# Mutations in a minibinder against an LprI domain protein

The target was the lysozyme inhibitor LprI N-terminal domain-containing protein from Microcoleaceae.

Target sequence: MSFKSSKTGKHLLLTGLVVSLGLWATPATSQTTATDSQVTAFVEALRQAAPPQSNNDGMYSAWQVLPGIIPDWTKRCTGQQLTAAQFEADATAARNTVTCIARRELNNQMQARGNNQAAAVRGAACWWMTGKYDGCNSGFQAQYVQKVVNVYQQQVSGSSQR

Starting binder sequence: MSISEKEKKEKLKKILDKAGLSEDIKEEIAEKVLKYIKENDADIEDFKNPKALLFAYKMLKEQ

Structure prediction before any mutation:
């Protein structure tokens, strides 16, 4: 129905207040799926937290993906299986592939963490580094995850212009 | 290098076997990351996956 016709700033919004009473009963709204903007911010955070591309370093693209998973990820995400060399050479395919995988993992953690967006990004970043959603609470892993969370938050705070 | 340090180095090099790197590069990565671990009292278990090991190496090399 016309819950929101987001038409106008004038009705501030008693609509908002009424909705808040009902919204605690509709958990599927913002808790289950990351928005495109959130996924984009997370993908950019992964890029900024990755070390620079360089030749012959065992990792590929601006996201520094390990070669063993590239054929499977590219086939799953784009329909076209790429070698690591093809992935390195095609920044658009790399971004689309990473976005596909990152969306999956961020959605999983948004669902698991509810409205705690920072915790969801932390869990997804931990998985990106280790393959596990937990266990990044100290040392190198914690430093990495905190870097990703920090960049993510900068990207979503309204300073991000894509 | 002590026997224990040599064993740690070989463990790190083995983690890199799937990354398609030459033996010389694996040796350099393992040595540099192991030095970082020792100097910072870091936990070698944090580097049991190839991404963590390679990320650490590249960040150290860029300094």
């Amino acid at each position: 129905m016309s819950f929101k016709s987001s038409k106008t700033g004038k009705h501030l919004l008693l609509t908002g207040l009424v909705v808040s009473l009902g919204l605690w009963a509709t958990p599927a709204t913002s808790q289950t799926t990351a928005t495109d903007s959130q996924v984009t911010a997370f993908v950019e955070a992964l890029r900024q937290a990755a070390p620079p591309q360089s030749n012959n370093d065992g990792m590929y693209s601006a996201w520094q993906v390990l070669p063993g998973i590239i054929p499977d990820w590219t086939k799953r995400c784009t329909g076209q299986q790429l070698t690591a060399a093809q992935f390195e050479a095609d920044a658009t395919a790399a971004r689309n592939t990473v976005t596909c995988i990152a969306r999956r993992e961020l959605n999983n953690q948004m669902q698991a963490r509810g409205n705690n967006q920072a915790a969801a990004v932390r869990g997804a970043a931990c998985w990106w580094m280790t393959g596990k959603y937990d266990g990044c609470n100290s040392g190198f892993q914690a430093q990495y995850v905190q870097k990703v969370v920090n960049v993510y938050q900068q990207q979503v705070s309204g300073s991000s212009q894509r | 290098m002590s026997i224990s340090e040599k064993e740690k180095k070989e463990k790190l090099k083995k983690i890199l076997d799937k990354a398609g790197l030459s033996e010389d590069i694996k040796e350099e990565i393992a040595e540099k990351v192991l030095k970082y671990i020792k100097e910072n009292d870091a936990d070698i278990e944090d580097f049991k996956n190839p991404k963590a090991l390679l990320f650490a190496y590249k960040m150290l090399k860029e300094q």

All structures and effects on binding described here are a model's predictions, and none was measured.

## D46→V + K51→R

In the starting binder, D46 on helix 3 hydrogen-bonded to target Q141 and the backbone of target F140. K51 on helix 4 lay against target W128 and M129 and hydrogen-bonded to the W128 backbone. With both mutations, the predicted interaction was severely undermined.

The mutant could not be placed reliably on the target. Disturbed hydrogen bonds were a possible cause, but neither mutation could be blamed individually.

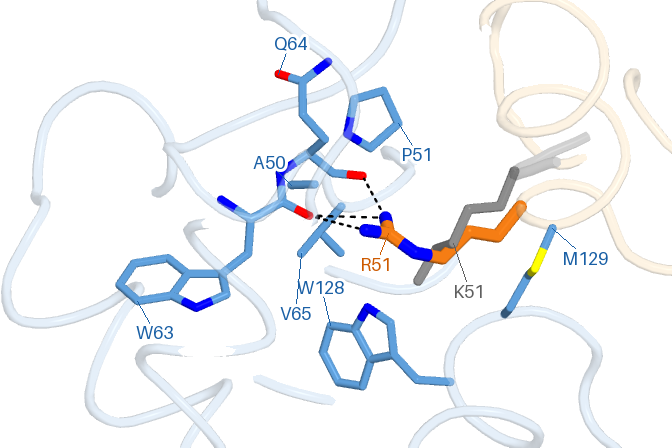
K51→R near target Q64, W128 and M129, with the old side chain in gray, the new one in orange and target residues in blue. Throughout, dashed lines are the polar contacts of just the one model drawn; a bond that most other predictions lack is treated as absent in the text.

## L21→V + E62→K

Binder loop residue L21 rested on target D57 and G58, and E62 on helix 4 rested on target P52. The pair of mutations was predicted to reduce binding.

V21 only grazed target G58 and P67, and K62 made no lasting contact. Binder A19 and I25 gained contacts, while F55 lost target Q64 and A56 lost target F140. The shorter valine may have let the binder shift, although the charge reversal could also have contributed.

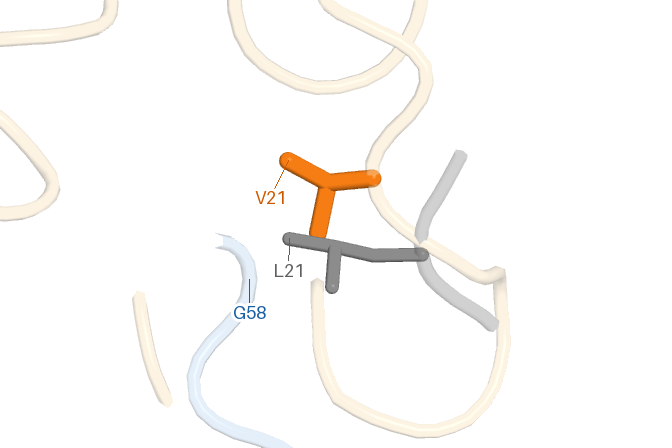
L21→V beside target G58, with the old binder superimposed on the new pose.

## M59→R

Binder M59, on helix 4, lay against the ring of target F140. The M59→R mutant showed greatly reduced binding in the prediction.

The arginine found no stable partner, and a new hydrogen bond from binder K58 to target Q64 did not compensate. A charged group was probably a poor replacement for methionine on this nonpolar surface.

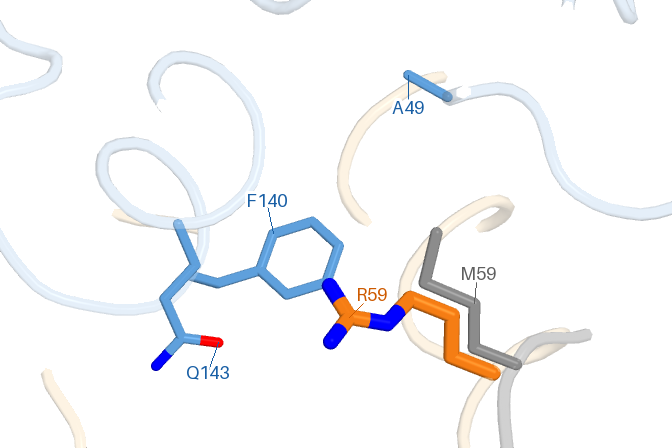
M59→R with target A49, F140 and Q143.

## A52→S + A56→L

Both alanines sat on binder helix 4 and touched target F140. In the model, replacing them together appeared to be neutral, and the parent sequence was retained.

S52 hydrogen-bonded to target Q141 in place of the F140 contact, while L56 still touched F140. Either both changes were tolerated or their effects offset each other.

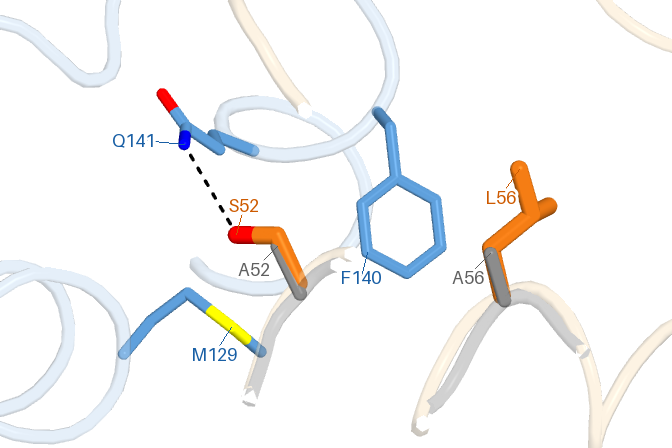
A52→S + A56→L with target M129, F140 and Q141.

## K51→Q

Binder K51, which contacted target W128 and M129 and bonded to the W128 backbone, was next replaced alone. The mutation was expected to lower affinity sharply.

Q51 kept its interactions with W128 but lost M129, and binder Y36, N49 and A52 gained contacts. These changes did not readily explain so large a decline. Lysine's positive charge or longer reach may have suited the nearby backbone carbonyls better than a neutral amide.

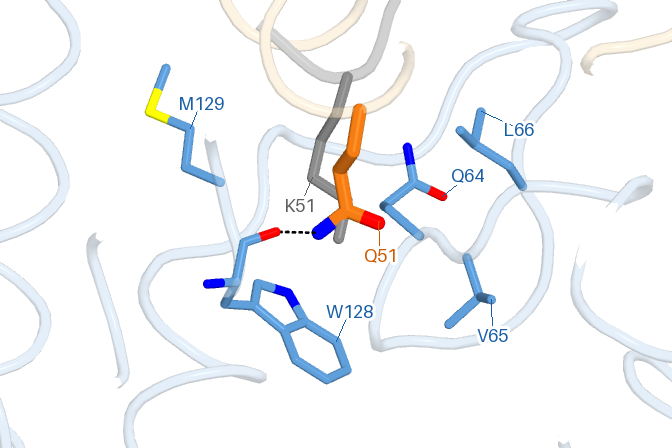
K51→Q with target Q64, L66, W128 and M129.

## L54→H

L54, on binder helix 4, made a hydrophobic contact with target M59. With histidine there, computed binding went down steeply.

No reliable complex emerged, so new contacts could not be assigned. A flat, polar imidazole presumably matched the methionine less well than leucine's aliphatic branch.

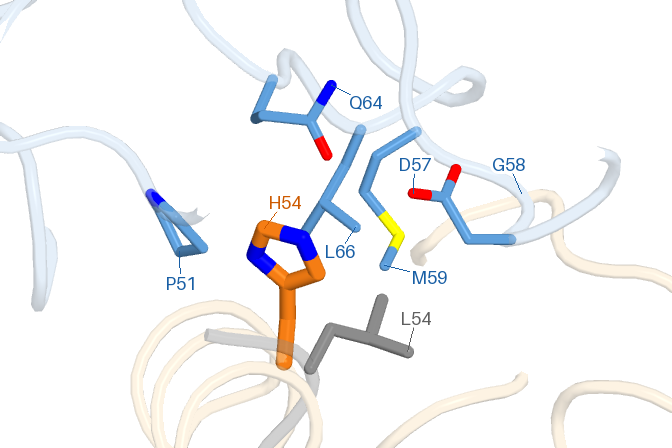
L54→H with target D57, G58, M59 and L66.

## F55→M

F55, on binder helix 4, occupied a pocket formed by target A50, P51, M59, Q64, M129 and Y144. Owing to F55→M, the modelled interaction was reinforced, and this mutant became the parent sequence.

M55 retained only target M129 and Y144. Elsewhere, binder Y36 reached target F140, N49 bonded to the target T130 backbone, and K48 approached the like charge of target K132. Binder K51 lost its bond to target W128 and its contact with M129, and K58 lost its bond to target S54. Since the pocket contacts shrank, the gain may have come from the flexible methionine letting the binder settle differently.

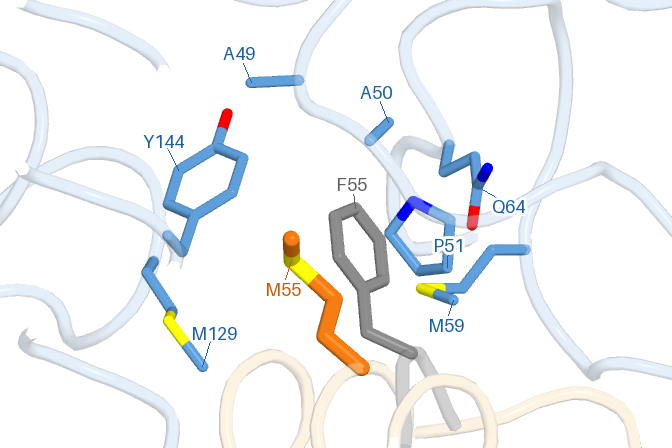
F55→M among target A50, P51, M59, Q64, M129 and Y144.

## G20→D

G20, in the loop after binder helix 1, only brushed target G58 and P67. The prediction for G20→D was enhanced binding, and the mutation was carried forward alongside M55.

D20 formed a backbone-to-backbone hydrogen bond with target G58, hydrogen-bonded to target Y60, and lay against Y60 and P67. Aspartate probably helped both by supplying a polar side chain and by restraining a loop that glycine had left flexible.

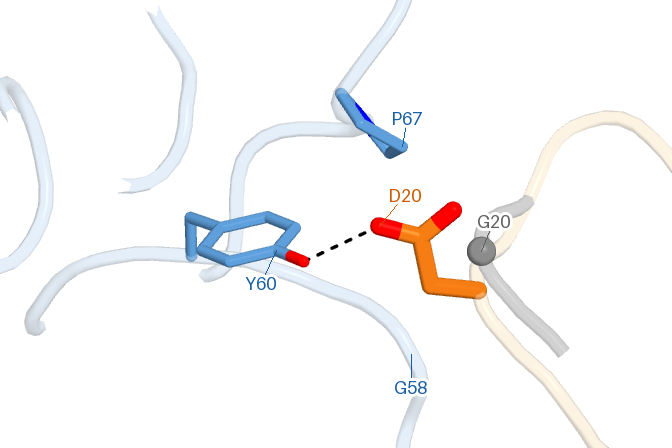
G20→D with target G58, Y60 and P67.

## M59→F

In the new parent sequence, binder M59 contacted target P51, F140 and Q143. The phenylalanine mutant showed much weaker predicted binding.

F59 touched only F140. Binder I25 lost target N56, and K51 exchanged a bond to the target W63 backbone for one to W128. Together with the arginine result, this suggested that the site needed a side chain that was both nonpolar and flexible.

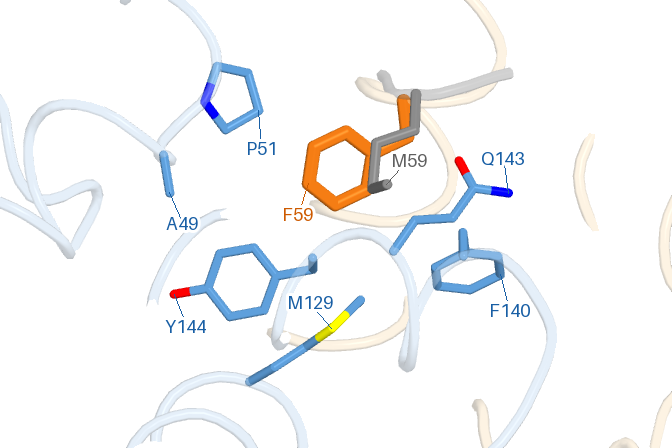
M59→F with target P51, F140, Q143 and Y144.

## N49→Y + P50→L

Binder loop residue N49 touched target T130 and hydrogen-bonded to its backbone, while P50, at the start of helix 4, rested on target L66. According to the model, the double mutation appeared to compromise binding severely.

Y49 lay against target T130 and K132 without the hydrogen bond, and L50 had no persistent contact. Binder D20 also lost its bonds to target G58 and Y60. Remodelling the entry to helix 4 may have displaced the binder, though the two mutations were not separated.

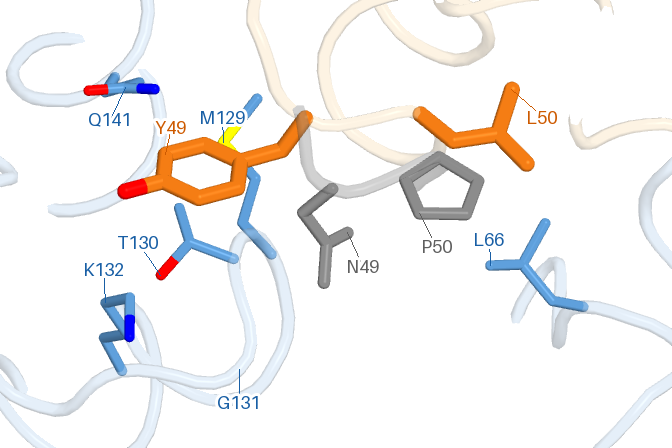
N49→Y + P50→L with target L66, T130 and K132.

## L60→G

L60, late in binder helix 4, leaned on target F140. Glycine at this position was expected to lower affinity substantially.

G60 made no sustained contact. Binder A52 and M55 moved against target F140, while N49 and K51 lost their bonds to the backbones of target T130 and W63. Removing the leucine probably cost hydrophobic packing, and glycine may also have destabilized the helix.

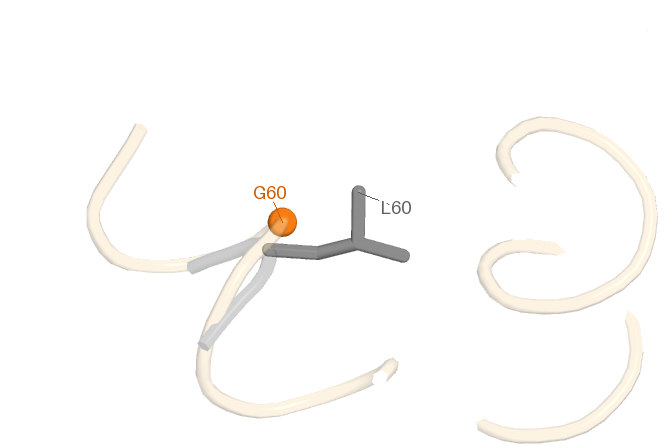
L60→G, with the old binder overlaid on the new pose and no target residue near enough to draw.

## L54→N

Binder L54, still against target M59, was changed to asparagine. Predicted binding fell far below that of the parent sequence.

N54 kept the M59 contact and added a hydrogen bond to the target D57 backbone, but binder N49 and K51 lost their bonds to target T130 and W63. As with histidine, a polar side chain seemed unable to replace leucine's hydrophobic surface, even when it found a bonding partner.

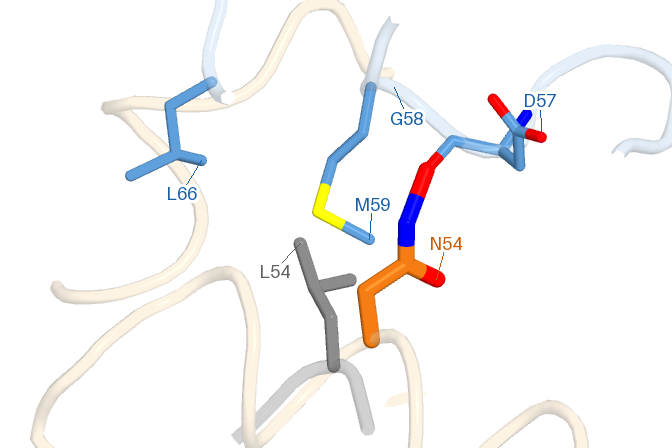
L54→N with target D57, G58, M59 and L66.

## A56→L

Binder A56, which touched target F140, was this time mutated without A52→S. As a result, the computed interaction was strongly undermined.

L56 still met F140 and binder M55 joined it, but Y36 lost that ring and I25 lost target N56. Leucine may have crowded out Y36, which had not engaged F140 in the starting design. That would fit the earlier neutral result, although compensation by S52 was also possible.

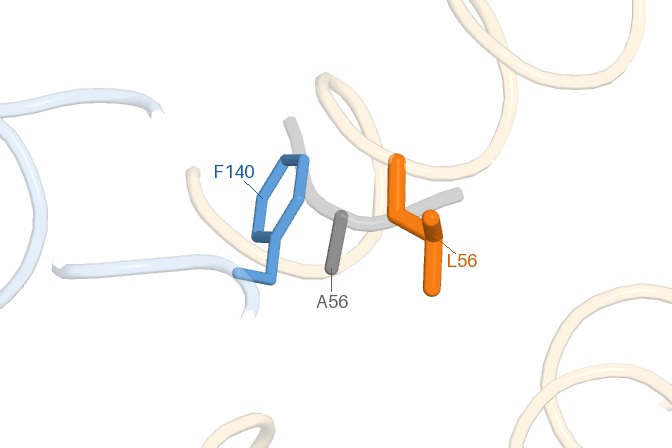
A56→L beside target F140.

## Y36→L + E62→K

Y36, on binder helix 2, lay against target F140, whereas E62 only skimmed target P51 and P52. The combination was predicted to reduce binding greatly.

L36 no longer held any contact, K62 remained marginally near P52, and binder N49 lost its bond to target T130. Loss of aromatic packing was a plausible cause. However, E62→K had now appeared in two poorer mutants and could not be cleared.

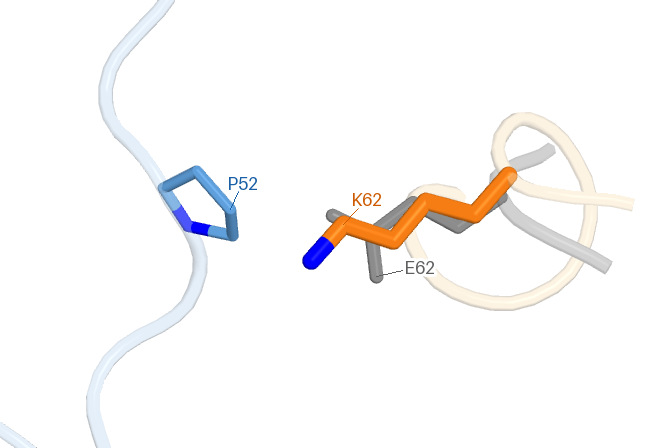
E62→K near target P52, with the old binder superimposed on the new pose.

## K18→Q

K18, on binder helix 1, made only glancing contact with target L66 and P67. The K18→Q mutant showed essentially unchanged binding in the model and was not adopted.

Q18 stayed loosely associated with target L66, P67 and G68, and binder I25 lost target N56. The charge at this peripheral position apparently mattered little.

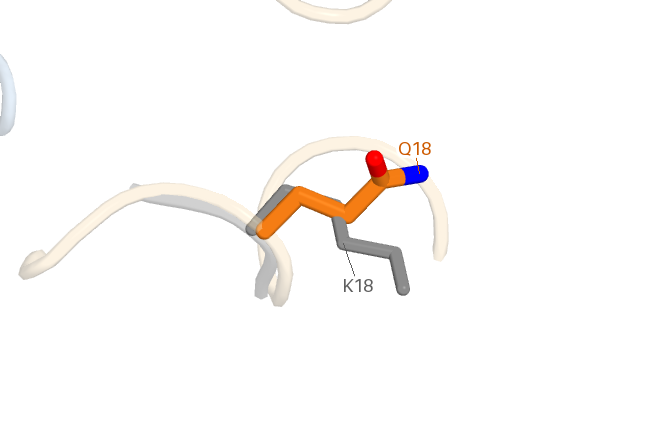
K18→Q, with no target residue close enough to be shown.

## M55→P

Binder M55 contacted target M129 and Y144 from within helix 4. In the prediction, proline there appeared to compromise binding heavily.

The model gave no dependable placement for this mutant. Proline lacks the amide hydrogen needed for helical bonding, so it probably distorted the helix that carried most of the interface.

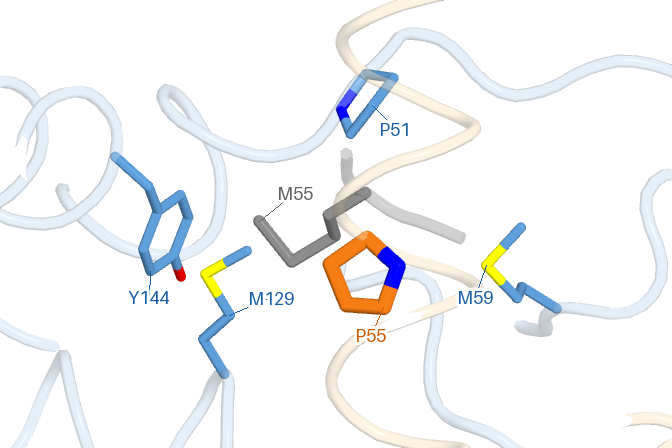
M55→P with target P51, M59, M129 and Y144.

## E62→S

Binder E62 lay at the edge of the interface, in light contact with target P51 and P52. Serine was expected to leave affinity about intact, and the parent sequence stayed the same.

S62 had no regular partner, binder I25 lost target N56, and K51 lost its bond to target W63. The glutamate thus seemed dispensable, although this did not establish that a positive charge would be tolerated.

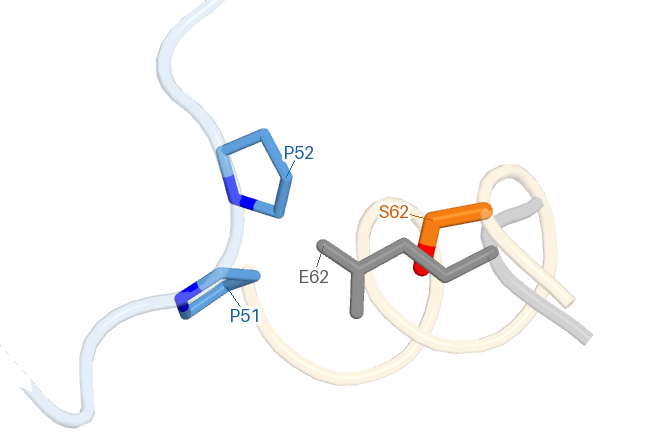
E62→S near target P51 and P52.

## A52→T + M55→F

Binder A52 touched target M129 and T130 and shared a backbone-to-backbone hydrogen bond with M129. M55, here returned to the original phenylalanine, touched target M129 and Y144. Predicted binding went up, and both mutations were kept.

T52 preserved the backbone bond, added a side-chain bond to the M129 backbone, and contacted target Q141. F55 regained target A50, P51, M59 and Q64, while binder K51 lost its bond to target W63. Because methionine had earlier outperformed phenylalanine, T52 or D20 may have helped the binder accommodate the ring, but no mutant isolated these effects.

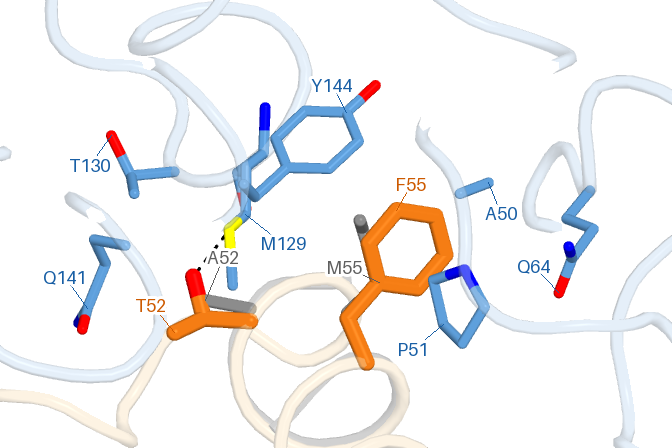
A52→T + M55→F with target P51, Q64, M129, Q141 and Y144.

## Final design: G20→D + A52→T

The last mutant was the best overall. It differed from the start only by G20→D + A52→T, had a confidently modelled interface, and was predicted to bind far better.

Final binder sequence: MSISEKEKKEKLKKILDKADLSEDIKEEIAEKVLKYIKENDADIEDFKNPKTLLFAYKMLKEQ

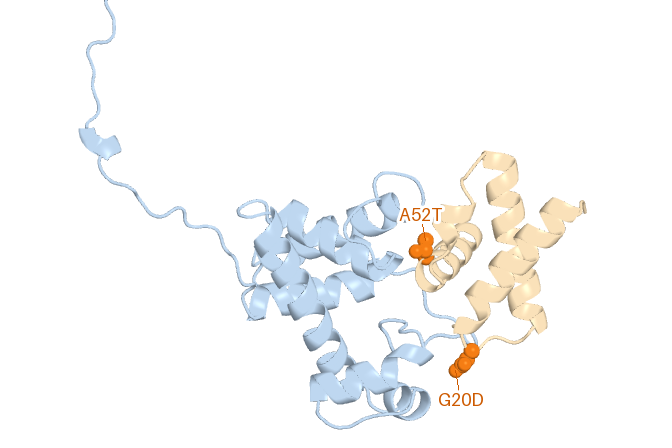
The final complex, with the target in pale blue, the binder in pale orange and the side chains that differ from the start as orange spheres.

## What the predictions favored

The predictions favored an intact binder helix 4 with a hydrophobic face. This meant leucine at 54 against target M59, phenylalanine or methionine at 55 against target M129 and Y144, and flexible methionine at 59 among target P51, F140 and Q143. In the best design, target F140 was also surrounded by binder Y36, L60 and a small A56.

Around this core, the favored polar residues bonded largely to the target's backbone: binder D20 to G58 (and to the Y60 side chain), N49 to T130, and T52 to M129. Lysine was preferred at binder position 51. Binder K58 formed a salt bridge with target D57 but was never varied, while peripheral K18 and E62 accepted neutral polar replacements.

The predictions disfavored polar residues at binder position 54, arginine or phenylalanine at 59, proline at 55, glycine at 60, leucine alone at 56, and joint replacement of N49 and P50. A new hydrogen bond accompanied improvement when it supplemented the hydrophobic core, but not when it came at the cost of a core leucine.